Biochemist: The target is a DUF4242 domain-containing protein from Ramlibacter tataouinensis.

Target sequence: MALFVIEREFAEQLELTADSVRLVSKINAETGVHWLFSFLSADKKKTYCLYEAPNAEAIREAARRANVPADVIVEVSEFRPESLV

Starting nanobody: DVQLVESGGGLVQPGGSLRLSCAASESSVSTHTMAWYRQGPGEQRELVAVIFSSGSIEYADSVKGRFTISRDNAKNMVYLLMSNLRPEDTAVYYCNRLLLPPWGQGTQVTVSS

Modelled complex:
Amino acid sequence: MALFVIEREFAEQLELTADSVRLVSKINAETGVHWLFSFLSADKKKTYCLYEAPNAEAIREAARRANVPADVIVEVSEFRPESLV
Amino acid sequence: DVQLVESGGGLVQPGGSLRLSCAASESSVSTHTMAWYRQGPGEQRELVAVIFSSGSIEYADSVKGRFTISRDNAKNMVYLLMSNLRPEDTAVYYCNRLLLPPWGQGTQVTVSS
Repeated sequence: MALFVIEREFAEQLELTADSVRLVSKINAETGVHWLFSFLSADKKKTYCLYEAPNAEAIREAARRANVPADVIVEVSEFRPESLV
Repeated sequence: DVQLVESGGGLVQPGGSLRLSCAASESSVSTHTMAWYRQGPGEQRELVAVIFSSGSIEYADSVKGRFTISRDNAKNMVYLLMSNLRPEDTAVYYCNRLLLPPWGQGTQVTVSS
């Protein structure tokens, strides 16, 4: 499992409901990915989502099933200022 | 540019049945999560039933045991069989892929004594 940031750009402002979150969680479980959290842009048209996944293809499959963009997928690692010697 | 066209709505008495159809213009319904939503007068659109690409199915509590979602991958169709209909089931019904517009025109279901 590796850590990924996914950039998603939406044509209209994003409106999430508890139902949409639950359904996305089901899809993520079926595809082997785990949604940790997201940042939402101020205009509500862009998200930056942090995921755990085996690879980017699992993220693309989850996105396809959920009908959400996965415009950029970048493997990342956490970097905190206090972690530097 | 996926087009989803709903049909099969109508006027029915309480306790009656209807089958709604959803025709998809381009994509295989087997590769996407497909859902039925409904919107009553002055109400927000609510999720009714979901069929996941895995074949897993979920229903809203208000329709469990009365509604059945299914799909025909060869015909690129999704169905909602509605049984034992109640006046509170009166709404415009929409099919969509999960989460995002565009919404079709929907198909009106009216349950009236």

Structural biologist: Every structure and binding outcome here is a computed prediction, and none is measured in an assay.

Biochemist: Numbering sequentially along each chain, the binder's CDR3 Pro101 rests against target Glu12. Would you expect P101S to help engagement?

Structural biologist: Yes, it should help, and this becomes the working design. Ser101 only grazes target Asn67, and binder Leu99 leaves target Ser20. The contacts don't explain the gain, though removing proline may let the loop settle differently.

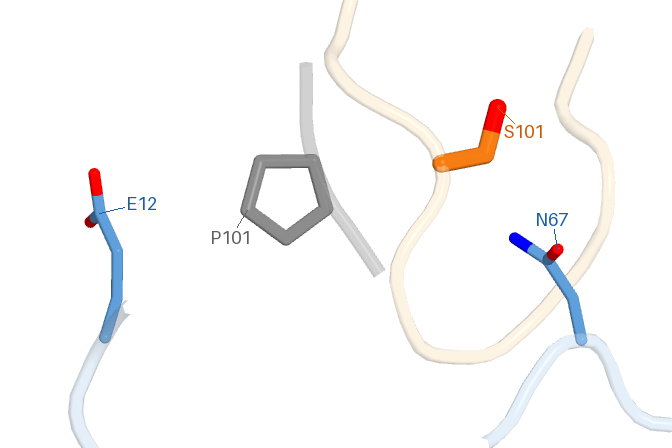
P101S near target Glu12 and Asn67, with the old side chain gray, the new one orange and target residues blue. The close-ups each come from a single predicted structure, whose polar contacts are dashed; the text follows the consensus of the predictions, so the two can differ.

Biochemist: Also in CDR3, Leu99 touches target Val68, and Leu100 touches target Phe10 and Pro69. Is L99V+L100V better, worse or a tie?

Structural biologist: Predicted better, so both swaps stay. Val99 keeps target Val68, while Val100 keeps Phe10 and trades Pro69 for Asn67. Shorter hydrophobic side chains may fit more easily, but neither swap can be credited alone.

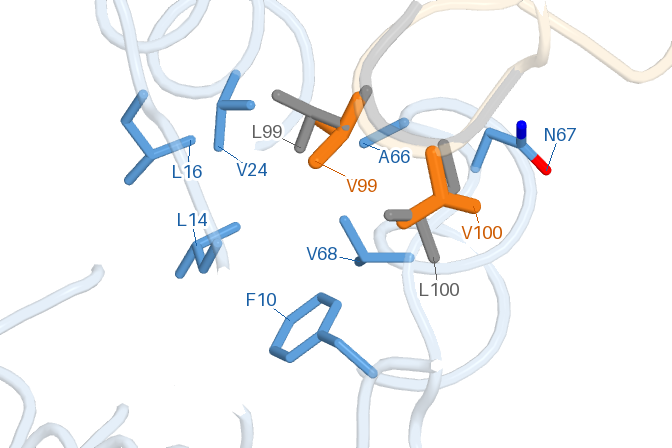
L99V+L100V among target Phe10, Val24, Asn67 and Val68.

Biochemist: Ser53 in CDR2 lies against target Arg65. Is S53G likely to strengthen binding?

Structural biologist: No, it probably weakens it, so serine stays. Gly53 hardly reaches that arginine, although binder Thr31 picks up target Arg64. Glycine presumably gives up useful contact and loosens the loop.

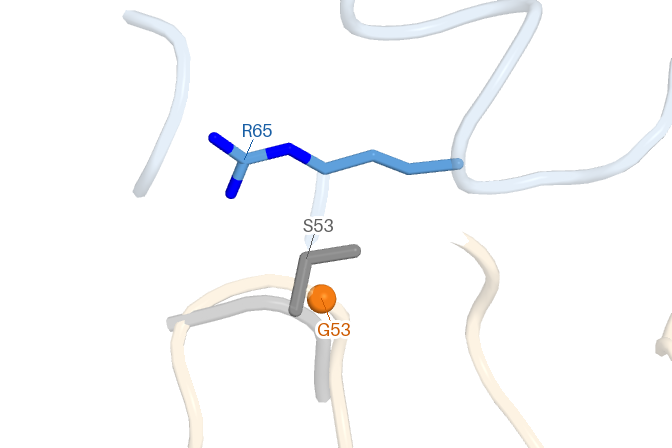
S53G beside target Arg65.

Biochemist: CDR1's Thr31 skims target Arg64 and Arg65, and CDR2's Phe52 covers target Leu23, Lys26 and Ile27. In CDR3, Arg97 meets target Asn67, and Leu98 target Leu23 and Ala66. What is the expected effect of T31D+F52Y+R97S+L98N?

Structural biologist: They are expected to enhance binding, and all four join the working design. Asp31 and Tyr52 keep their predecessors' contacts. Ser97 hydrogen-bonds to target Asn67, and Asn98 to its backbone. Binder Val99 shifts from target Val68 to Leu23 and Val24 and gains a backbone hydrogen bond to Ser20. Binder His32 loses its packing on target Arg64, and binder Glu58 a salt bridge to target Lys26. Compact polar residues may seat CDR3 better, but no swap is isolated.

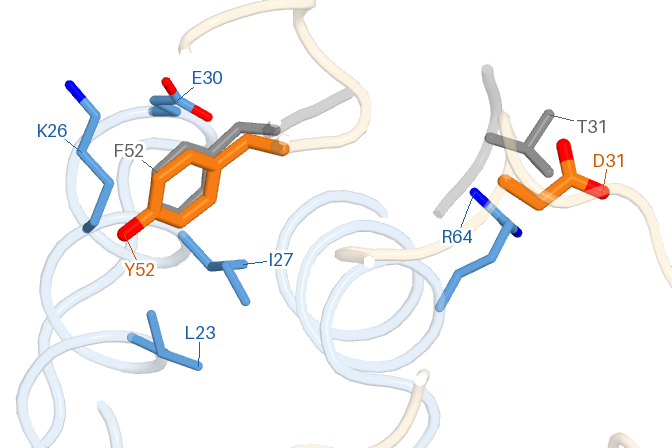
F52Y and T31D with target Leu23, Lys26, Ile27 and Arg64.

Biochemist: Thr33 in CDR1 hydrogen-bonds to the backbone of target Arg65, and Ser54 in CDR2 to target Glu30. Which way does T33R+S54R move binding?

Structural biologist: Sharply downward in the prediction, so we drop it. No reliable pose emerges, leaving no contacts to interpret. Arginine might seem a match for target Glu30, but these swaps plausibly bring too much bulk and positive charge near target Arg65.

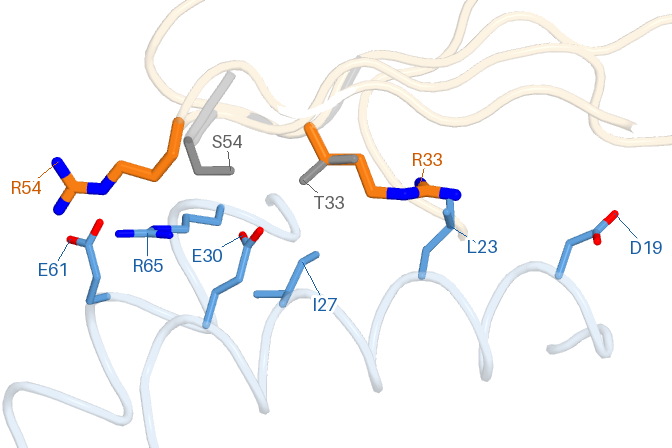
T33R+S54R laid onto the earlier design's pose, near target Ile27, Glu30 and Arg65.

Biochemist: Tyr52 spans target Leu23, Lys26 and Ile27, with Ser53 against target Arg65. Should Y52L+S53F help engagement?

Structural biologist: No, it should hinder it greatly, and neither stays. Leu52 retains only target Lys26, while Phe53 spreads over target Ile27, Glu30, Thr31 and Arg65. Binder Leu47, in the framework, also loses target Leu23. Despite new contacts elsewhere, uncovering that hydrophobic residue may be costly.

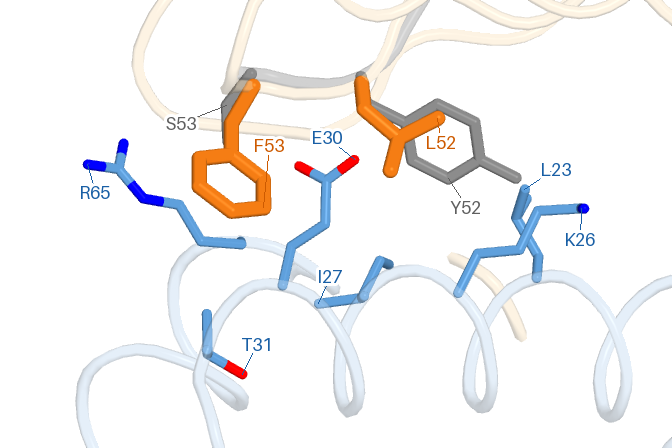
Y52L+S53F with target Leu23, Lys26, Ile27, Glu30, Thr31 and Arg65.

Biochemist: His32 in CDR1 hydrogen-bonds to target Arg64's backbone and touches Asn67. Val99 nestles against target Leu23, Val24 and Ala66, with backbone hydrogen bonds to Ser20 and Ala66. How would you tag H32S+V99S?

Structural biologist: Far worse, by prediction, so it is discarded. Ser32 only brushes the target, and Ser99 touches just target Ser20. Binder Leu47 loses target Leu23, and binder Ser56 its bond to target Glu30. Serine seems too small and polar for Val99's hydrophobic niche, though losing histidine could matter as much.

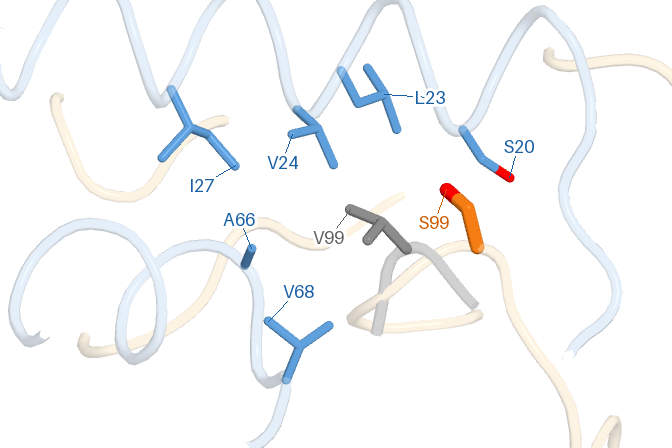
V99S among target Ser20, Leu23, Val24 and Ala66.

Biochemist: Val100 now sits on target Phe10 and Leu14. Is V100L likely to strengthen binding?

Structural biologist: No, it is probably neutral, and valine stays. Leu100 additionally reaches target Leu16 and Val68 and bonds backbone to backbone with Glu15, which also gains a salt bridge from binder Arg45. Those extra contacts bring no clear predicted benefit, so this patch seems to accept either side chain.

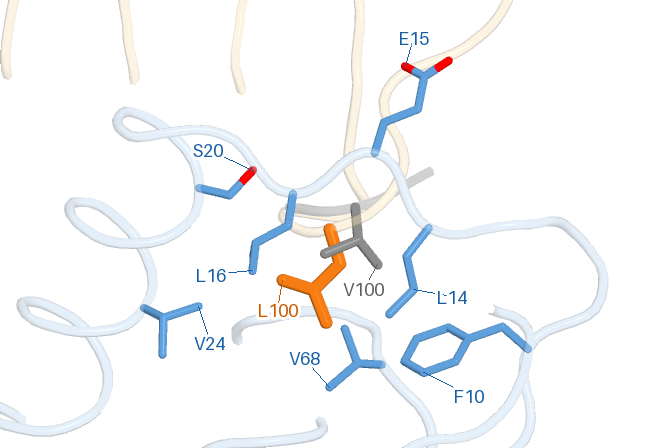
V100L with target Phe10, Leu14, Glu15, Leu16 and Val68.

Biochemist: Thr33 holds target Arg65's backbone, and Glu58 in CDR2 forms a salt bridge with target Arg22. What do you expect from T33Y+E58W?

Structural biologist: Greatly diminished binding is expected, with no convincing placement on the target, so we keep neither. Tyrosine may crowd a close backbone approach, and tryptophan cannot form the salt bridge. Either could be responsible.

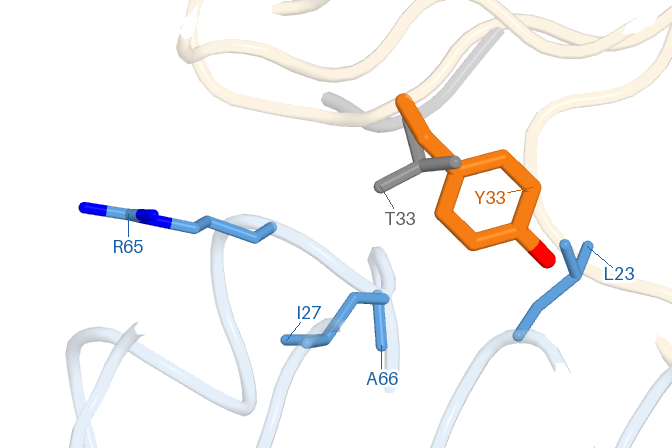
T33Y laid onto the earlier design's pose, near target Leu23, Ile27, Arg65 and Ala66.

Biochemist: In CDR2, Ser53 touches target Arg65 and Ser56 hydrogen-bonds to target Glu30. Which direction does binding take with S53L+S56N?

Structural biologist: Downward, as modelled, so the serines remain. Leu53 and Asn56 keep those same partners, while binder Thr33 gains target Ile27 and binder Leu47 loses target Leu23. Larger residues might nudge the binder, but the contacts offer little explanation.

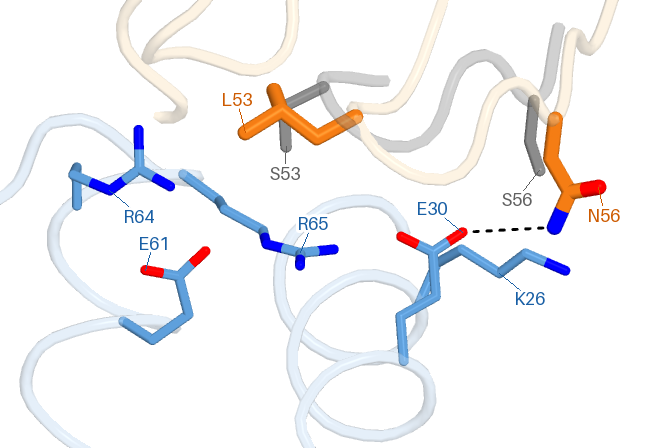
S53L+S56N near target Lys26, Glu30 and Arg65.

Biochemist: His32 engages target Arg64 and Asn67, and Tyr52 lies across target Leu23, Lys26 and Ile27. Would H32S+Y52S help?

Structural biologist: No, it should severely hinder engagement, and it is set aside. The binder finds no dependable pose. Removing both rings probably takes away too much contact surface, though their shares can't be separated.

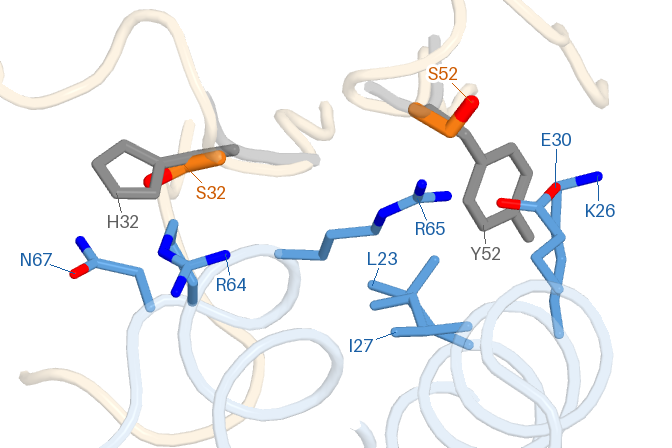
Y52S+H32S with target Leu23, Lys26, Ile27, Arg64 and Asn67.

Biochemist: Tyr52 covers that same helix, Ser54 and Ser97 bond to target Glu30 and Asn67 respectively, and Val100 touches target Phe10 and Leu14. Better, worse or tie for Y52R+S54E+S97A+V100R?

Structural biologist: Predicted far worse, with no trustworthy pose, so nothing carries forward. Plausibly, the arginines put charge on hydrophobic patches, Glu54 repels target Glu30, and alanine forfeits a hydrogen bond. No single culprit can be named.

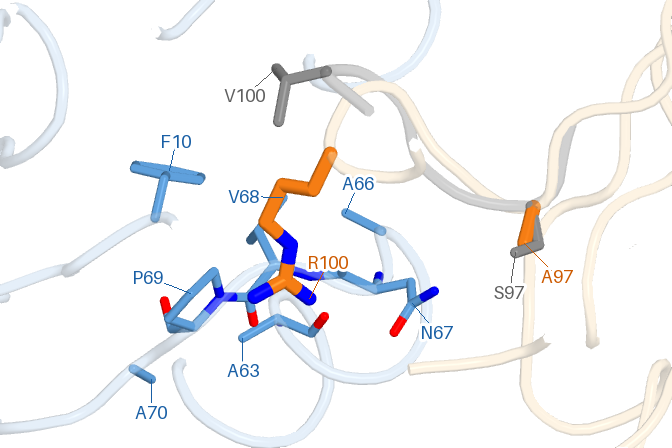
V100R and S97A laid onto the earlier design's pose, near target Phe10, Asn67 and Val68.

Biochemist: His32 bonds to target Arg64's backbone and touches Asn67, which Ser97 hydrogen-bonds. Is H32S+S97R likely to strengthen binding?

Structural biologist: No, it probably weakens it a great deal, so we pass over it. Ser32 rests on target Arg65, and Arg97 touches target Asn67 without the hydrogen bond. Binder Val99 also loses its hold on target Ala66, suggesting that CDR3 is displaced. Every design with H32S fares badly, but always alongside another swap.

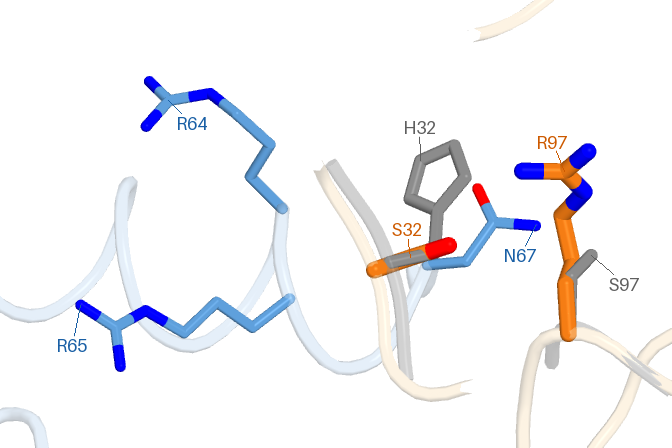
H32S+S97R beside target Arg64, Arg65 and Asn67.

Biochemist: Asp31 lightly touches target Arg64 and Arg65, and Ser56 bonds to target Glu30. What effect is expected of D31N+S56R?

Structural biologist: It is expected to diminish binding sharply, and no credible pose appears, so neither is kept. Both swaps make the binder more positive, which may be unwelcome near target Arg64, Arg65 and Lys26.

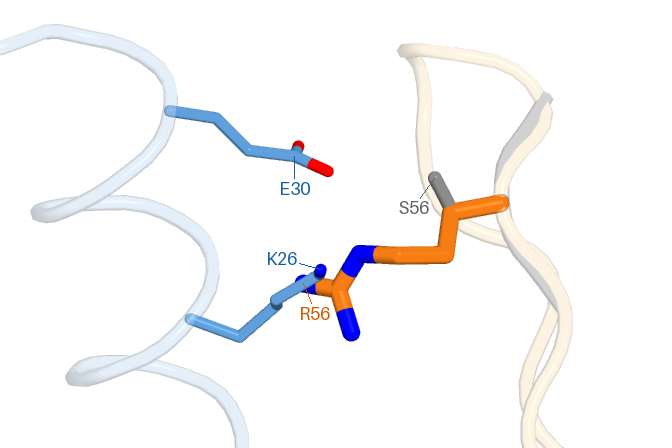
S56R laid onto the earlier design's pose, near target Lys26 and Glu30.

Biochemist: With Asp31 at the edge of those arginines and Ser54 bonded to target Glu30, which way does D31N+S54G go?

Structural biologist: Predicted binding falls steeply, and the working design stands. Asn31 still skims the arginines, but Gly54 has no hydroxyl for target Glu30, and binder Val99 loses its backbone bond to target Ala66. New contacts from binder Tyr37 to target Asp19 and binder Glu58 to target Lys26 apparently don't compensate. The lost charge, the lost hydroxyl or both may be responsible.

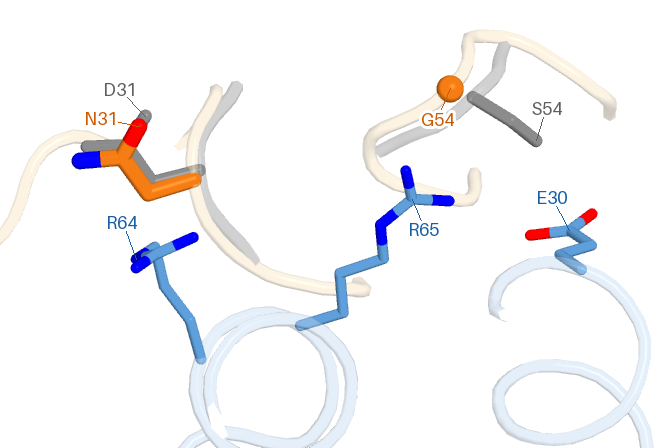
D31N+S54G with target Glu30, Arg64 and Arg65.

Biochemist: Thr33 hydrogen-bonds to target Arg65's backbone, and Val100 sits on target Phe10 and Leu14. Would you expect T33V+V100L to help?

Structural biologist: Yes, it should, and both are adopted. Val33 keeps the backbone-to-backbone bond and packs against target Ile27, while Leu100 adds target Val68. Binder Ser97 gains a backbone bond to target Asn67, and binder His32 trades its Arg64 bond for contact with Arg65. Binder Leu47 and Ser53 lose target Leu23 and Arg65, respectively. Since V100L alone was neutral, T33V probably drives the gain, perhaps jointly with it. Valine has threonine's shape but a methyl for its hydroxyl, which should suit target Ile27.

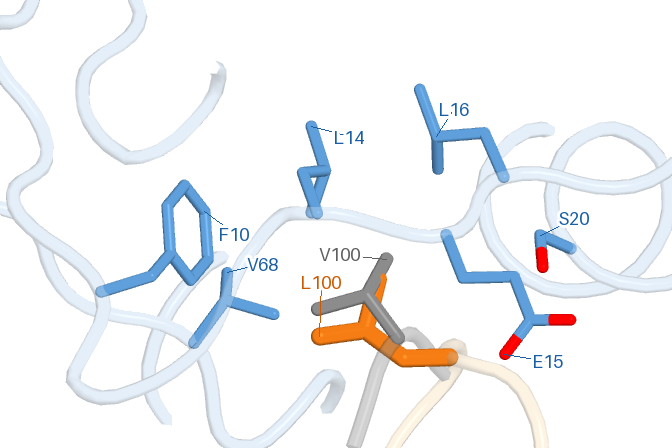
V100L among target Phe10, Leu14 and Val68.

Biochemist: Which design is best overall?

Structural biologist: That one, with a confidently modelled interface and far better predicted binding than the start. It carries T31D+T33V+F52Y+R97S+L98N+L99V+P101S, with position 100 back at leucine.

Final sequence: DVQLVESGGGLVQPGGSLRLSCAASESSVSDHVMAWYRQGPGEQRELVAVIYSSGSIEYADSVKGRFTISRDNAKNMVYLLMSNLRPEDTAVYYCNSNVLSPWGQGTQVTVSS

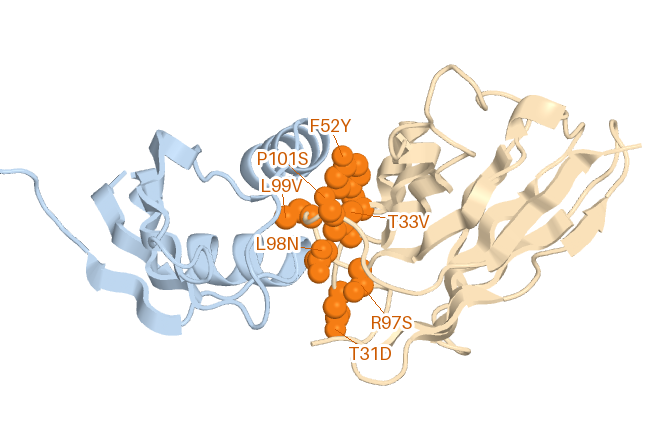
The final complex, with the target pale blue, the binder pale orange and side chains that differ from the start as orange spheres.

Biochemist: So what does this target want from a binder?

Structural biologist: The predictions favor hydrophobic cover for target Leu23, Val24 and Ile27, from an aromatic ring at binder position 52 and compact valines at 33 and 99. Those valines also bond through their backbones to target Arg65 and Ala66, respectively. Valine or leucine at binder position 100 suits target Phe10 and Leu14.

Around that core, they favor compact polar binder residues: Ser97 and Asn98 at target Asn67, Ser54 at target Glu30, and serines at 53, 56 and 101. Binder His32 is worth keeping, as is Asp31, which ends up in a salt bridge with target Arg64.

They disfavor glycine at binder positions 53 and 54, bulk at 33 and 53, added arginines, and serine in place of His32, Tyr52 or Val99. Most of this rests on combined swaps, so it is less certain for any one position.